# Side-chain requirements of an antibody Fv modelled against a Photobacterium regulator

The target was a putative transcriptional regulator from Photobacterium, possibly a single domain of it: MSEQSDSSINKFVDVYSKLSKHNLADLRAIYHQDIIFEDPAHRVVGWQNLDDYFNRLFKSVKECQFEIHETCFQQDTAYVQWTMTFSHPRLSGGKAREVKGCSCLKYRDGLVIYHRDYFDLGEMLYEGIPLVGGLIRRLKENL

The starting binder was an antibody Fv: VH: QVQLQQPGTDLVKPGASVKLSCKASGYTFTDAVLHWVKQRPGQGLEWIGNIFPAYDAVNQNEKFKNKATLTVDKSSSTAYMHLSSLTSEDSAVYYCAITRYTDIYWGQGTTLTVSS VL: DIVMTQSQKFMSTSVGDRVSVTCKASQNIGNALAWYQQKPGQSPKALIYSASKRYSGVPDRFTGSGSGTDFTLTISDVQSEDLTEYFCEQSYDYPYTFGGGTKLEIK

Structure prediction before any mutation:
């Protein structure tokens, strides 16, 4: 029942663990042409648009690496827990930042046809901006 | 329950245009991809293109780029296909279908007859 | 465009027989292959997705197999309602394309 799911998840983990601006083309092997990709800031549809999105993303950051942790797969749905380490010249003075996240993946034909990332956008972007980030952190700490 | 409602028939004259409809219900209209398929007797099934309602994003078979225009009205959960400059080659059954992950649902089709 | 070829347009069979409908892709499409059944005057009915997975409610006598370029729909213990037309479809790359169809007829 989950033999194809193990192969599909292992491929996802392998590609993302090695992902860099030099091998983004490898993502074609894991995504369906009709992919719908979402994160807290973006919604991207179709493989060509997703390829363009990742190329722009990796061009704008100095470093971006994923460490994959727990995975869970049932039927055609997977959840993948990860930590992303990245640096951007306009965030925290260009210092490396870590963001923890989770991806919901839905599979068709052994390919990801739906990908939704869940992570704290404030942690990723806004908390690295002077003044605004301080306010956001204070609000989170007092919840 | 997913349902795709299409008019059963339409009769038009050569040179005219027609706008075929596909009204969706039973799912969130913006969560799926809607496809259009043409079927002529003896020529089988041809994929015309699809539309992602959430973005109004269209991918279209090059054969139909000057024939068909795909749109949606999100407020009525209805997809439309506008066919222009009709000829007898356009006489066919036109299906809409949605895909949502592994699922697929077909409309009953509209039989378009282009006749002088 | 990826060409999907169903080499036999017609196949003769009898109730109770085992029949195999073939479909060949002009390039490797992995498992991105679906099988449809269509009765006269009706819309296509999805039988198989991902080359070998049955949709809910599809009888066990329908079995899909193959990967890459060569695909087969096998119908075991053919029933009278199965004597109709079958199409394959690839959804690997745009434009999505269908096979020309194979009609099962009574012998």
């Amino acid at each position: 029942m989950s033999e194809q799911s193990d192969s599909s998840i292992n491929k996802f983990v392998d590609v993302y663990s090695k992902l860099s601006k030099h091998n983004l083309a490898d993502l074609r092997a894991i995504y369906h042409q009709d992919i719908i990709f979402e994160d807290p800031a973006h919604r991207v549809v179709g493989w060509q648009n997703l390829d363009d999105y990742f190329n722009r993303l990796f061009k704008s950051v100095k470093e971006c690496q994923f460490e994959i942790h727990e995975t869970c797969f049932q039927q055609d749905t997977a959840y993948v827990q990860w930590t992303m380490t990245f640096s951007h010249p306009r965030l925290s003075g260009g210092k490396a930042r870590e963001v923890k996240g989770c991806s919901c993946l839905k599979y068709r034909d052994g390919l990801v046809i739906y990908h939704r990332d869940y992570f704290d956008l404030g942690e990723m972007l806004y908390e690295g901006i002077p003044l605004v980030g301080g306010l956001i952190r204070r609000l989170k700490e007092n919840l | 329950q997913v349902q795709l409602q299409q008019p059963g028939t339409d009769l038009v004259k050569p040179g005219a245009s027609v706008k075929l409809s596909c009204k969706a219900s039973g799912y969130t209209f913006t969560d799926a991809v809607l496809h259009w398929v043409k079927q002529r007797p003896g020529q089988g099934l041809e994929w015309i293109g699809n539309i992602f309602p959430a973005y109004d994003a269209v991918n279209q078979n090059e054969k139909f780029k000057n024939k068909a225009t795909l749109t949606v009205d999100k407020s009525s959960s209805t997809a439309y296909m506008h066919l222009s400059s009709l000829t007898s080659e356009d006489s066919a059954v036109y299906y809409c279908a949605i895909t949502r992950y592994t699922d697929i649902y077909w409309g009953q089709g509209t039989t378009l007859t282009v006749s002088s | 465009d990826i060409v999907m070829t169903q080499s036999q347009k017609f196949m003769s069979t009898s109730v109770g027989d085992r029949v195999s409908v073939t479909c060949k892709a002009s390039q490797n499409i992995g498992n991105a292959l679906a099988w449809y059944q269509q009765k006269p005057g009706q819309s296509p009915k999805a039988l198989i997705y991902s080359a070998s997975k049955r949709y809910s409610g599809v009888p066990d006598r329908f079995t899909g197999s193959g990967s890459g370029t060569d695909f087969t729909l096998t119908i075991s213990d053919v029933q009278s309602e199965d004597l109709t037309e079958y199409f394959c479809e690839q959804s690997y790359d745009y434009p999505y394309t269908f096979g020309g169809g194979t009609k099962l007829e009574i012998k």

Binder residues carry the prefix H: (heavy chain) or L: (light chain), target residues carry none, and numbering is sequential along each chain. All structures and effects on binding were computed, not measured.

The site combined a small hydrophobic patch, I36 and V45 on the target's strands, with many charged groups. These included R43, K106 and R108 on strands, R28 on a helix, and D34, D76 and D109 in loops. The heavy chain covered the patch and the basic strand residues, while the light chain met R28 and the acidic loops. Each candidate was compared with the reference, the best design up to that point.

## 1. Swaps at L:32 and L:92

In this model, A to L at position L:32 with Y to W at position L:92 appeared to leave the Fv far worse at binding. In the reference, L:A32 in CDR-L1 lay against D109, and L:Y92 in CDR-L3 rested on R28 and hydrogen-bonded to it through the backbone. The candidate could not be placed reliably and was discarded. Crowding by either larger side chain was plausible.

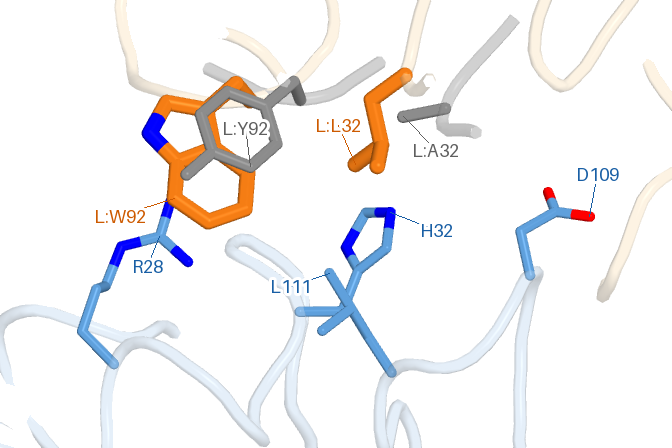
Y to W at position L:92 and A to L at position L:32 near R28, H32, D109 and L111, with old side chains gray, new ones orange and target residues blue. Here and below, any dashes link polar atoms that lie close in one sampled model; the description keeps to bonds found in a majority of the models.

## 2. Swaps at H:102 and L:53

With T to E at position H:102 and K to H at position L:53, predicted binding fell far below that of the reference, which was retained. H:T102 in CDR-H3 had packed against R108 and made a backbone hydrogen bond to it, while L:K53 in CDR-L2 had formed a salt bridge with D76. No dependable complex emerged. A mostly neutral histidine would probably weaken that bridge, and glutamate may have fitted poorly despite its complementary charge, but neither effect was isolated.

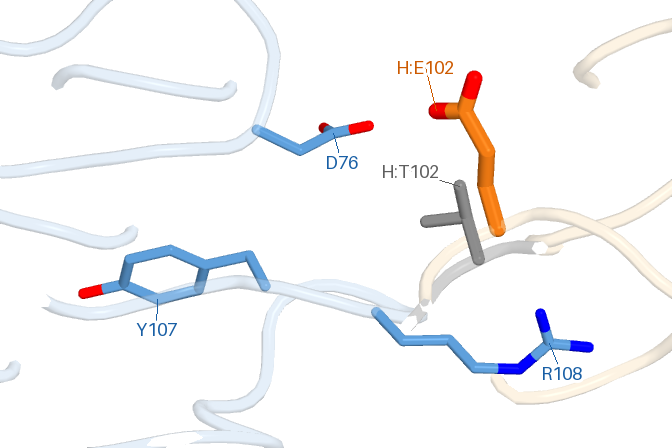
T to E at position H:102, with D76, Y107 and R108.

## 3. Swaps at H:57 and H:101

Combining A to D at position H:57 with Y to D at position H:101 was computed to be highly unfavorable for binding, and both were dropped. H:A57 in CDR-H2 had only grazed V45, whereas H:Y101 in CDR-H3 had lain against K106 and Y114, its backbone bonded to R108. The new contacts were uncertain. Losing the aromatic surface or bringing a charge near valine could each have been costly.

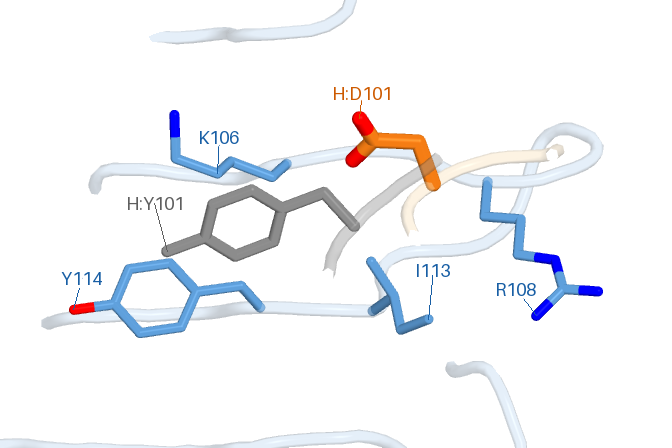
Y to D at position H:101, with K106, R108, I113 and Y114.

## 4. Swaps at H:103 and L:50

The modelled Fv appeared to bind far worse after D to E at position H:103 and S to L at position L:50, so neither was kept. H:D103 in CDR-H3 had made marginal contact with R108, but L:S50 in CDR-L2 had been hydrogen-bonded to both the side chain and backbone of D109. No trustworthy arrangement was found. Leucine's bulk and lack of a hydroxyl offered the likelier, though unproven, explanation.

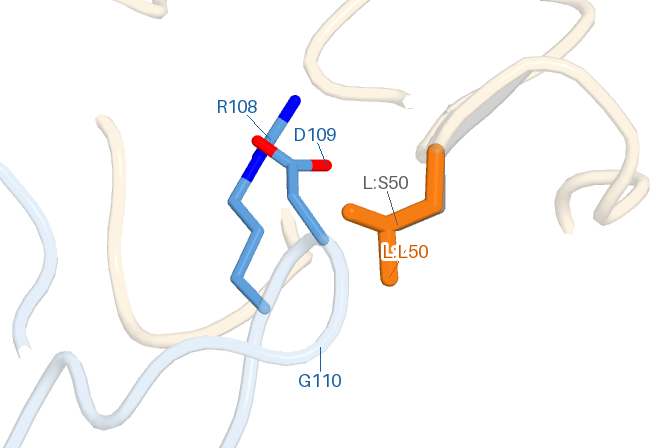
S to L at position L:50, with R108, D109 and G110, the candidate superimposed on the earlier design's pose.

## 5. Swap at H:57

For A to Y at position H:57, predicted binding was better than that of the reference. Where alanine had scarcely reached V45, tyrosine packed against both V45 and the helix residue N49, suggesting that the ring filled unused space beside the hydrophobic patch. The backbone hydrogen bond from H:Y101 to R108 was lost. This candidate became the reference.

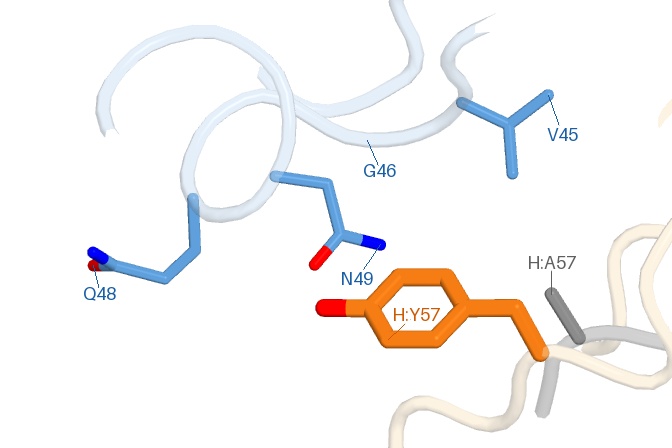
A to Y at position H:57, with V45, G46, Q48 and N49.

## 6. Swaps at H:52 and L:50

Together, F to R at position H:52 and S to N at position L:50 were predicted to be strongly unfavorable for binding. H:F52 in CDR-H2 had covered D34, I36 and V45, and L:S50 had fitted closely against D109. The candidate had no well-defined placement and was set aside. Arginine probably suited the hydrophobic patch poorly, and asparagine, although polar, may not have reproduced serine's hydrogen-bond geometry.

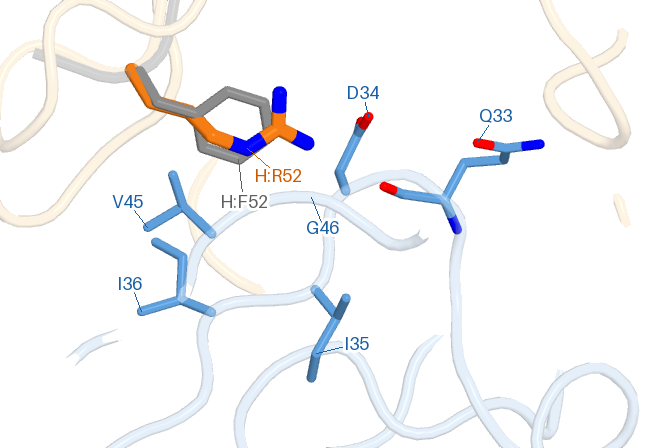
F to R at position H:52, with D34, I36, V45 and their neighbors, the candidate overlaid on the earlier design's pose.

## 7. Swaps at H:31 and H:55

In the model, D to N at position H:31 with Y to D at position H:55 appeared to improve binding, and both were carried forward. In CDR-H1, H:D31 had formed a salt bridge with R43, whereas H:N31 merely brushed I36. In CDR-H2, H:D55 gave up tyrosine's hydrogen bond to the R43 backbone but gained a salt bridge to that residue, still packing against R43 and V45.

The acidic partner of R43 had thus moved, perhaps to a better location. However, R108 also gained hydrogen bonds from L:Y55 and the H:Y101 backbone, and neither swap could be credited alone.

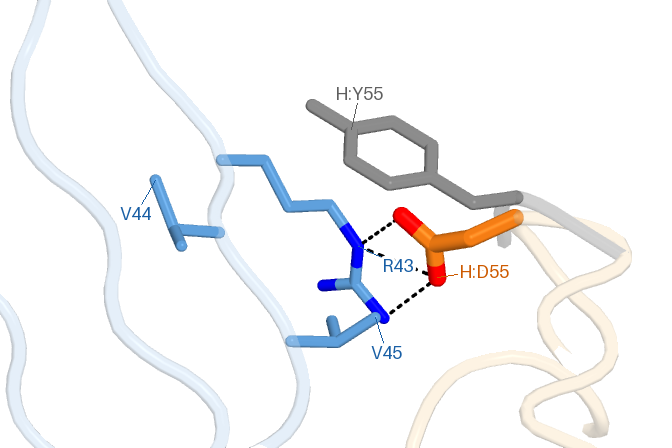
Y to D at position H:55, with R43, V44 and V45.

## 8. Swap at H:56

Binding after D to G at position H:56 was expected to be worse than that of the reference, and the swap was rejected. Neither residue contacted the target steadily. Yet neighboring H:D55 lost its salt bridge and its packing against R43 and V45, while H:F52 gained contact with G46. Glycine's flexibility may have loosened the CDR-H2 conformation that presented H:D55.

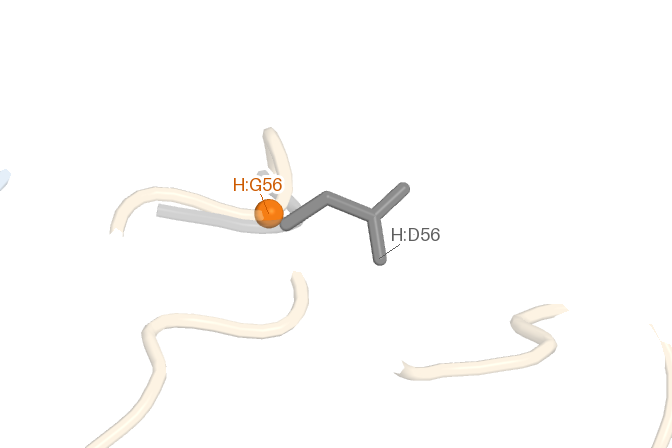
D to G at position H:56, with no target residue near enough to be drawn.

## 9. Swaps at H:52 and L:53

Pairing F to N at position H:52 with K to N at position L:53 was computed to be very unfavorable for binding, and the reference stood. The complex could not be modelled with confidence. Asparagine offered neither phenylalanine's broad nonpolar face for I36 and V45 nor lysine's charge for D76, so either loss might have been responsible.

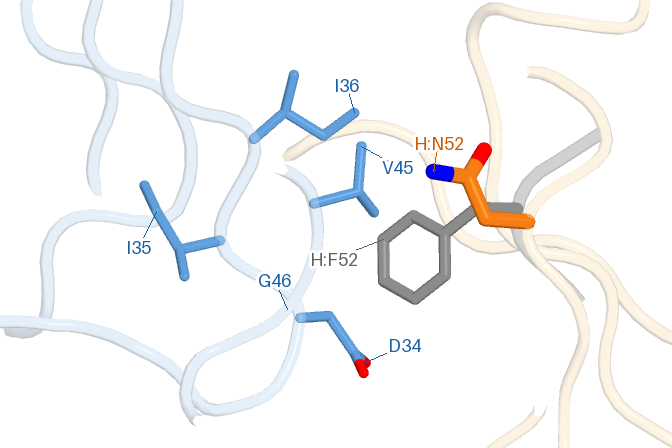
F to N at position H:52, with D34, I35, I36, V45 and G46.

## 10. Swaps at H:29 and L:93

As modelled, F to L at position H:29 with D to F at position L:93 appeared to make the Fv a better binder, and this became the reference. Position H:29 in CDR-H1 had no persistent target contact before or after. In CDR-L3, L:D93 had made a salt bridge with R28 and a hydrogen bond to Q33, whereas phenylalanine only skimmed both.

The direct contacts therefore did not explain the gain, which may have arisen nearby. L:Y92 gained packing against R28 and L111, and H:N31 a hydrogen bond to R43, although H:Y101 again lost its backbone bond to R108. The two swaps were not tested separately.

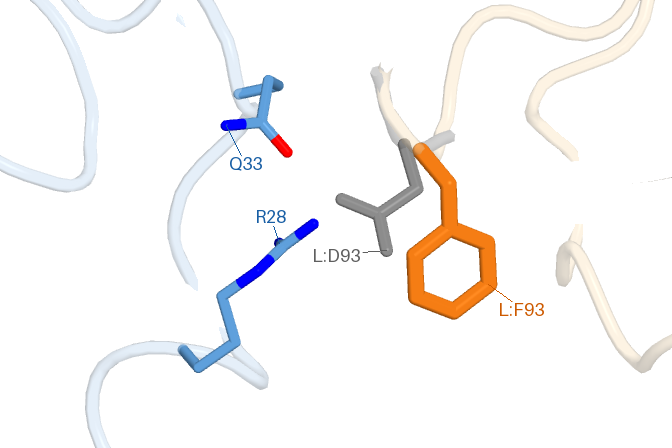
D to F at position L:93, with R28 and Q33.

## 11. Swaps at L:49 and L:94

With Y to K at position L:49 and Y to R at position L:94, predicted binding was far poorer than that of the reference, and both were discarded. The framework residue L:Y49 had hydrogen-bonded to D76, while L:Y94 in CDR-L3 had rested on Q33 and bonded to D34. Neither replacement held a stable contact. The Fv shifted, losing the packing of H:T102 against R108 and of L:N31 and L:S50 against D109. Complementary charge was apparently no substitute for the fit of the tyrosines.

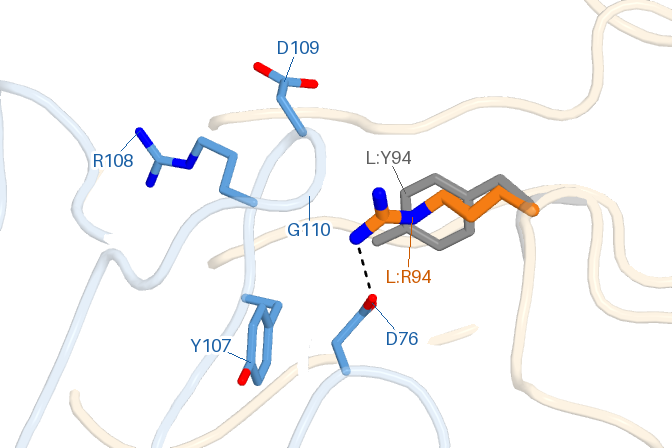
Y to R at position L:94, with D76, Y107, R108, D109 and G110, the old binder superimposed on the new pose.

## 12. Swap at H:57

The reversion Y to A at position H:57 was predicted to be roughly neutral for binding, and the reference kept tyrosine. Packing against V45 and N49 dwindled to a slight touch on V45, and L:Y49 lost its hydrogen bond to D76. The contacts did not explain this tolerance. Set beside candidate 5, it suggested that the ring's benefit depended on the surrounding sequence.

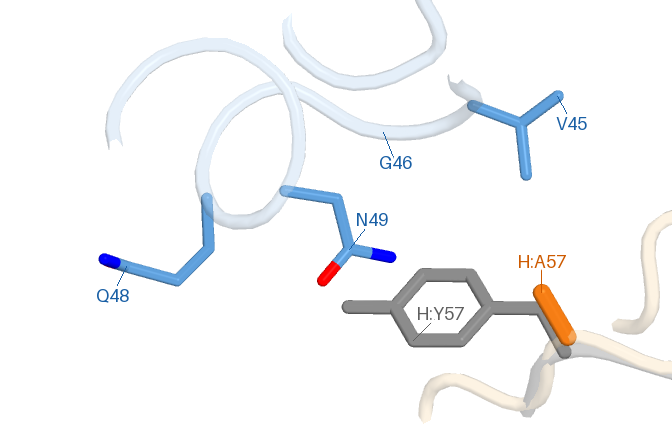
Y to A at position H:57, with V45, G46, Q48 and N49.

## 13. Swap at L:50

In this model, S to I at position L:50 appeared to weaken binding, so serine stayed. Isoleucine packed against Q4, D109 and G110 but made none of serine's hydrogen bonds to D109. L:N31 and L:A32 also lost their packing against D109, and H:T102 against R108. New contacts from H:V33 to D34 and from H:T99 and H:Y101 to R108 seemingly did not compensate, pointing to a preference for a small polar residue.

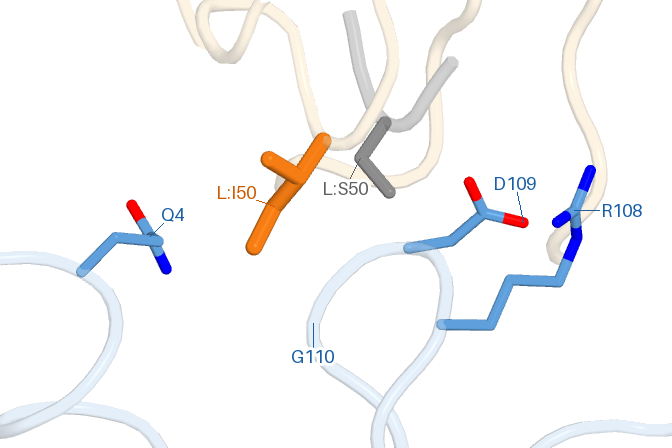
S to I at position L:50, with Q4, R108, D109 and G110.

## 14. Swap at L:32

For A to G at position L:32, computed binding was about equal to that of the reference, which remained unchanged. Alanine had packed against D109, whereas glycine hardly reached it, implying that the methyl group contributed little.

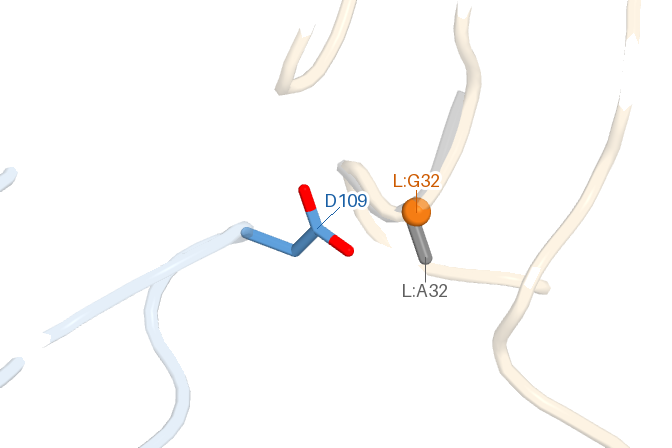
A to G at position L:32, with D109.

## The resulting design and the target's preferences

Candidate 10 was the best overall, with predicted binding far better than at the start: VH: QVQLQQPGTDLVKPGASVKLSCKASGYTLTNAVLHWVKQRPGQGLEWIGNIFPADDYVNQNEKFKNKATLTVDKSSSTAYMHLSSLTSEDSAVYYCAITRYTDIYWGQGTTLTVSS VL: DIVMTQSQKFMSTSVGDRVSVTCKASQNIGNALAWYQQKPGQSPKALIYSASKRYSGVPDRFTGSGSGTDFTLTISDVQSEDLTEYFCEQSYFYPYTFGGGTKLEIK

Its confidently modelled complex carried F to L at position H:29, D to N at H:31, Y to D at H:55, A to Y at H:57 and D to F at L:93.

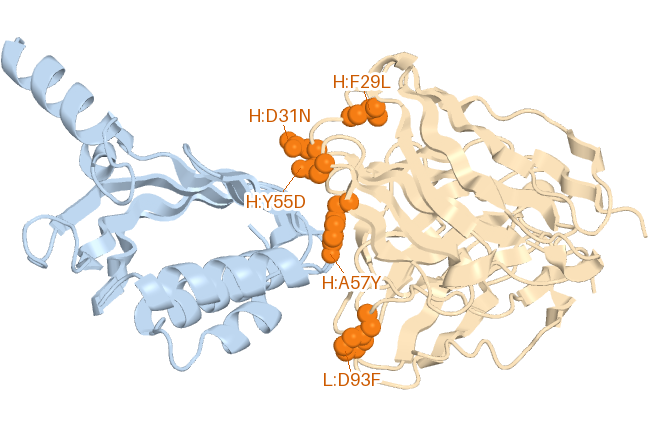
The whole final complex, with the target pale blue, the binder pale orange and side chains differing from the start as orange spheres.

On the heavy chain, the predictions favored aromatic residues at H:52, over I36 and V45, and at H:101, against K106 and Y114, with threonine at H:102 beside R108. R43 was best served by aspartate at H:55 together with asparagine at H:31, apparently supported by H:D56. Tyrosine at H:57 helped in one background but was dispensable in another.

On the light chain, they favored serine at L:50 for D109 and a small residue at L:32. Lysine at L:53 and tyrosine at L:49 engaged D76, tyrosines at L:94 and L:96 bonded to D34, and L:Y92 covered R28 and L111. An acid at L:93 was not required.

The clearest things to avoid, each tested alone, were glycine at H:56 and the bulkier, nonpolar isoleucine at L:50. The predictions also disfavored replacing the aromatics at H:52, H:101, L:49 or L:94 with charged or small polar residues, removing the charge at L:53, and enlarging L:32 and L:92, although that evidence came only from paired swaps.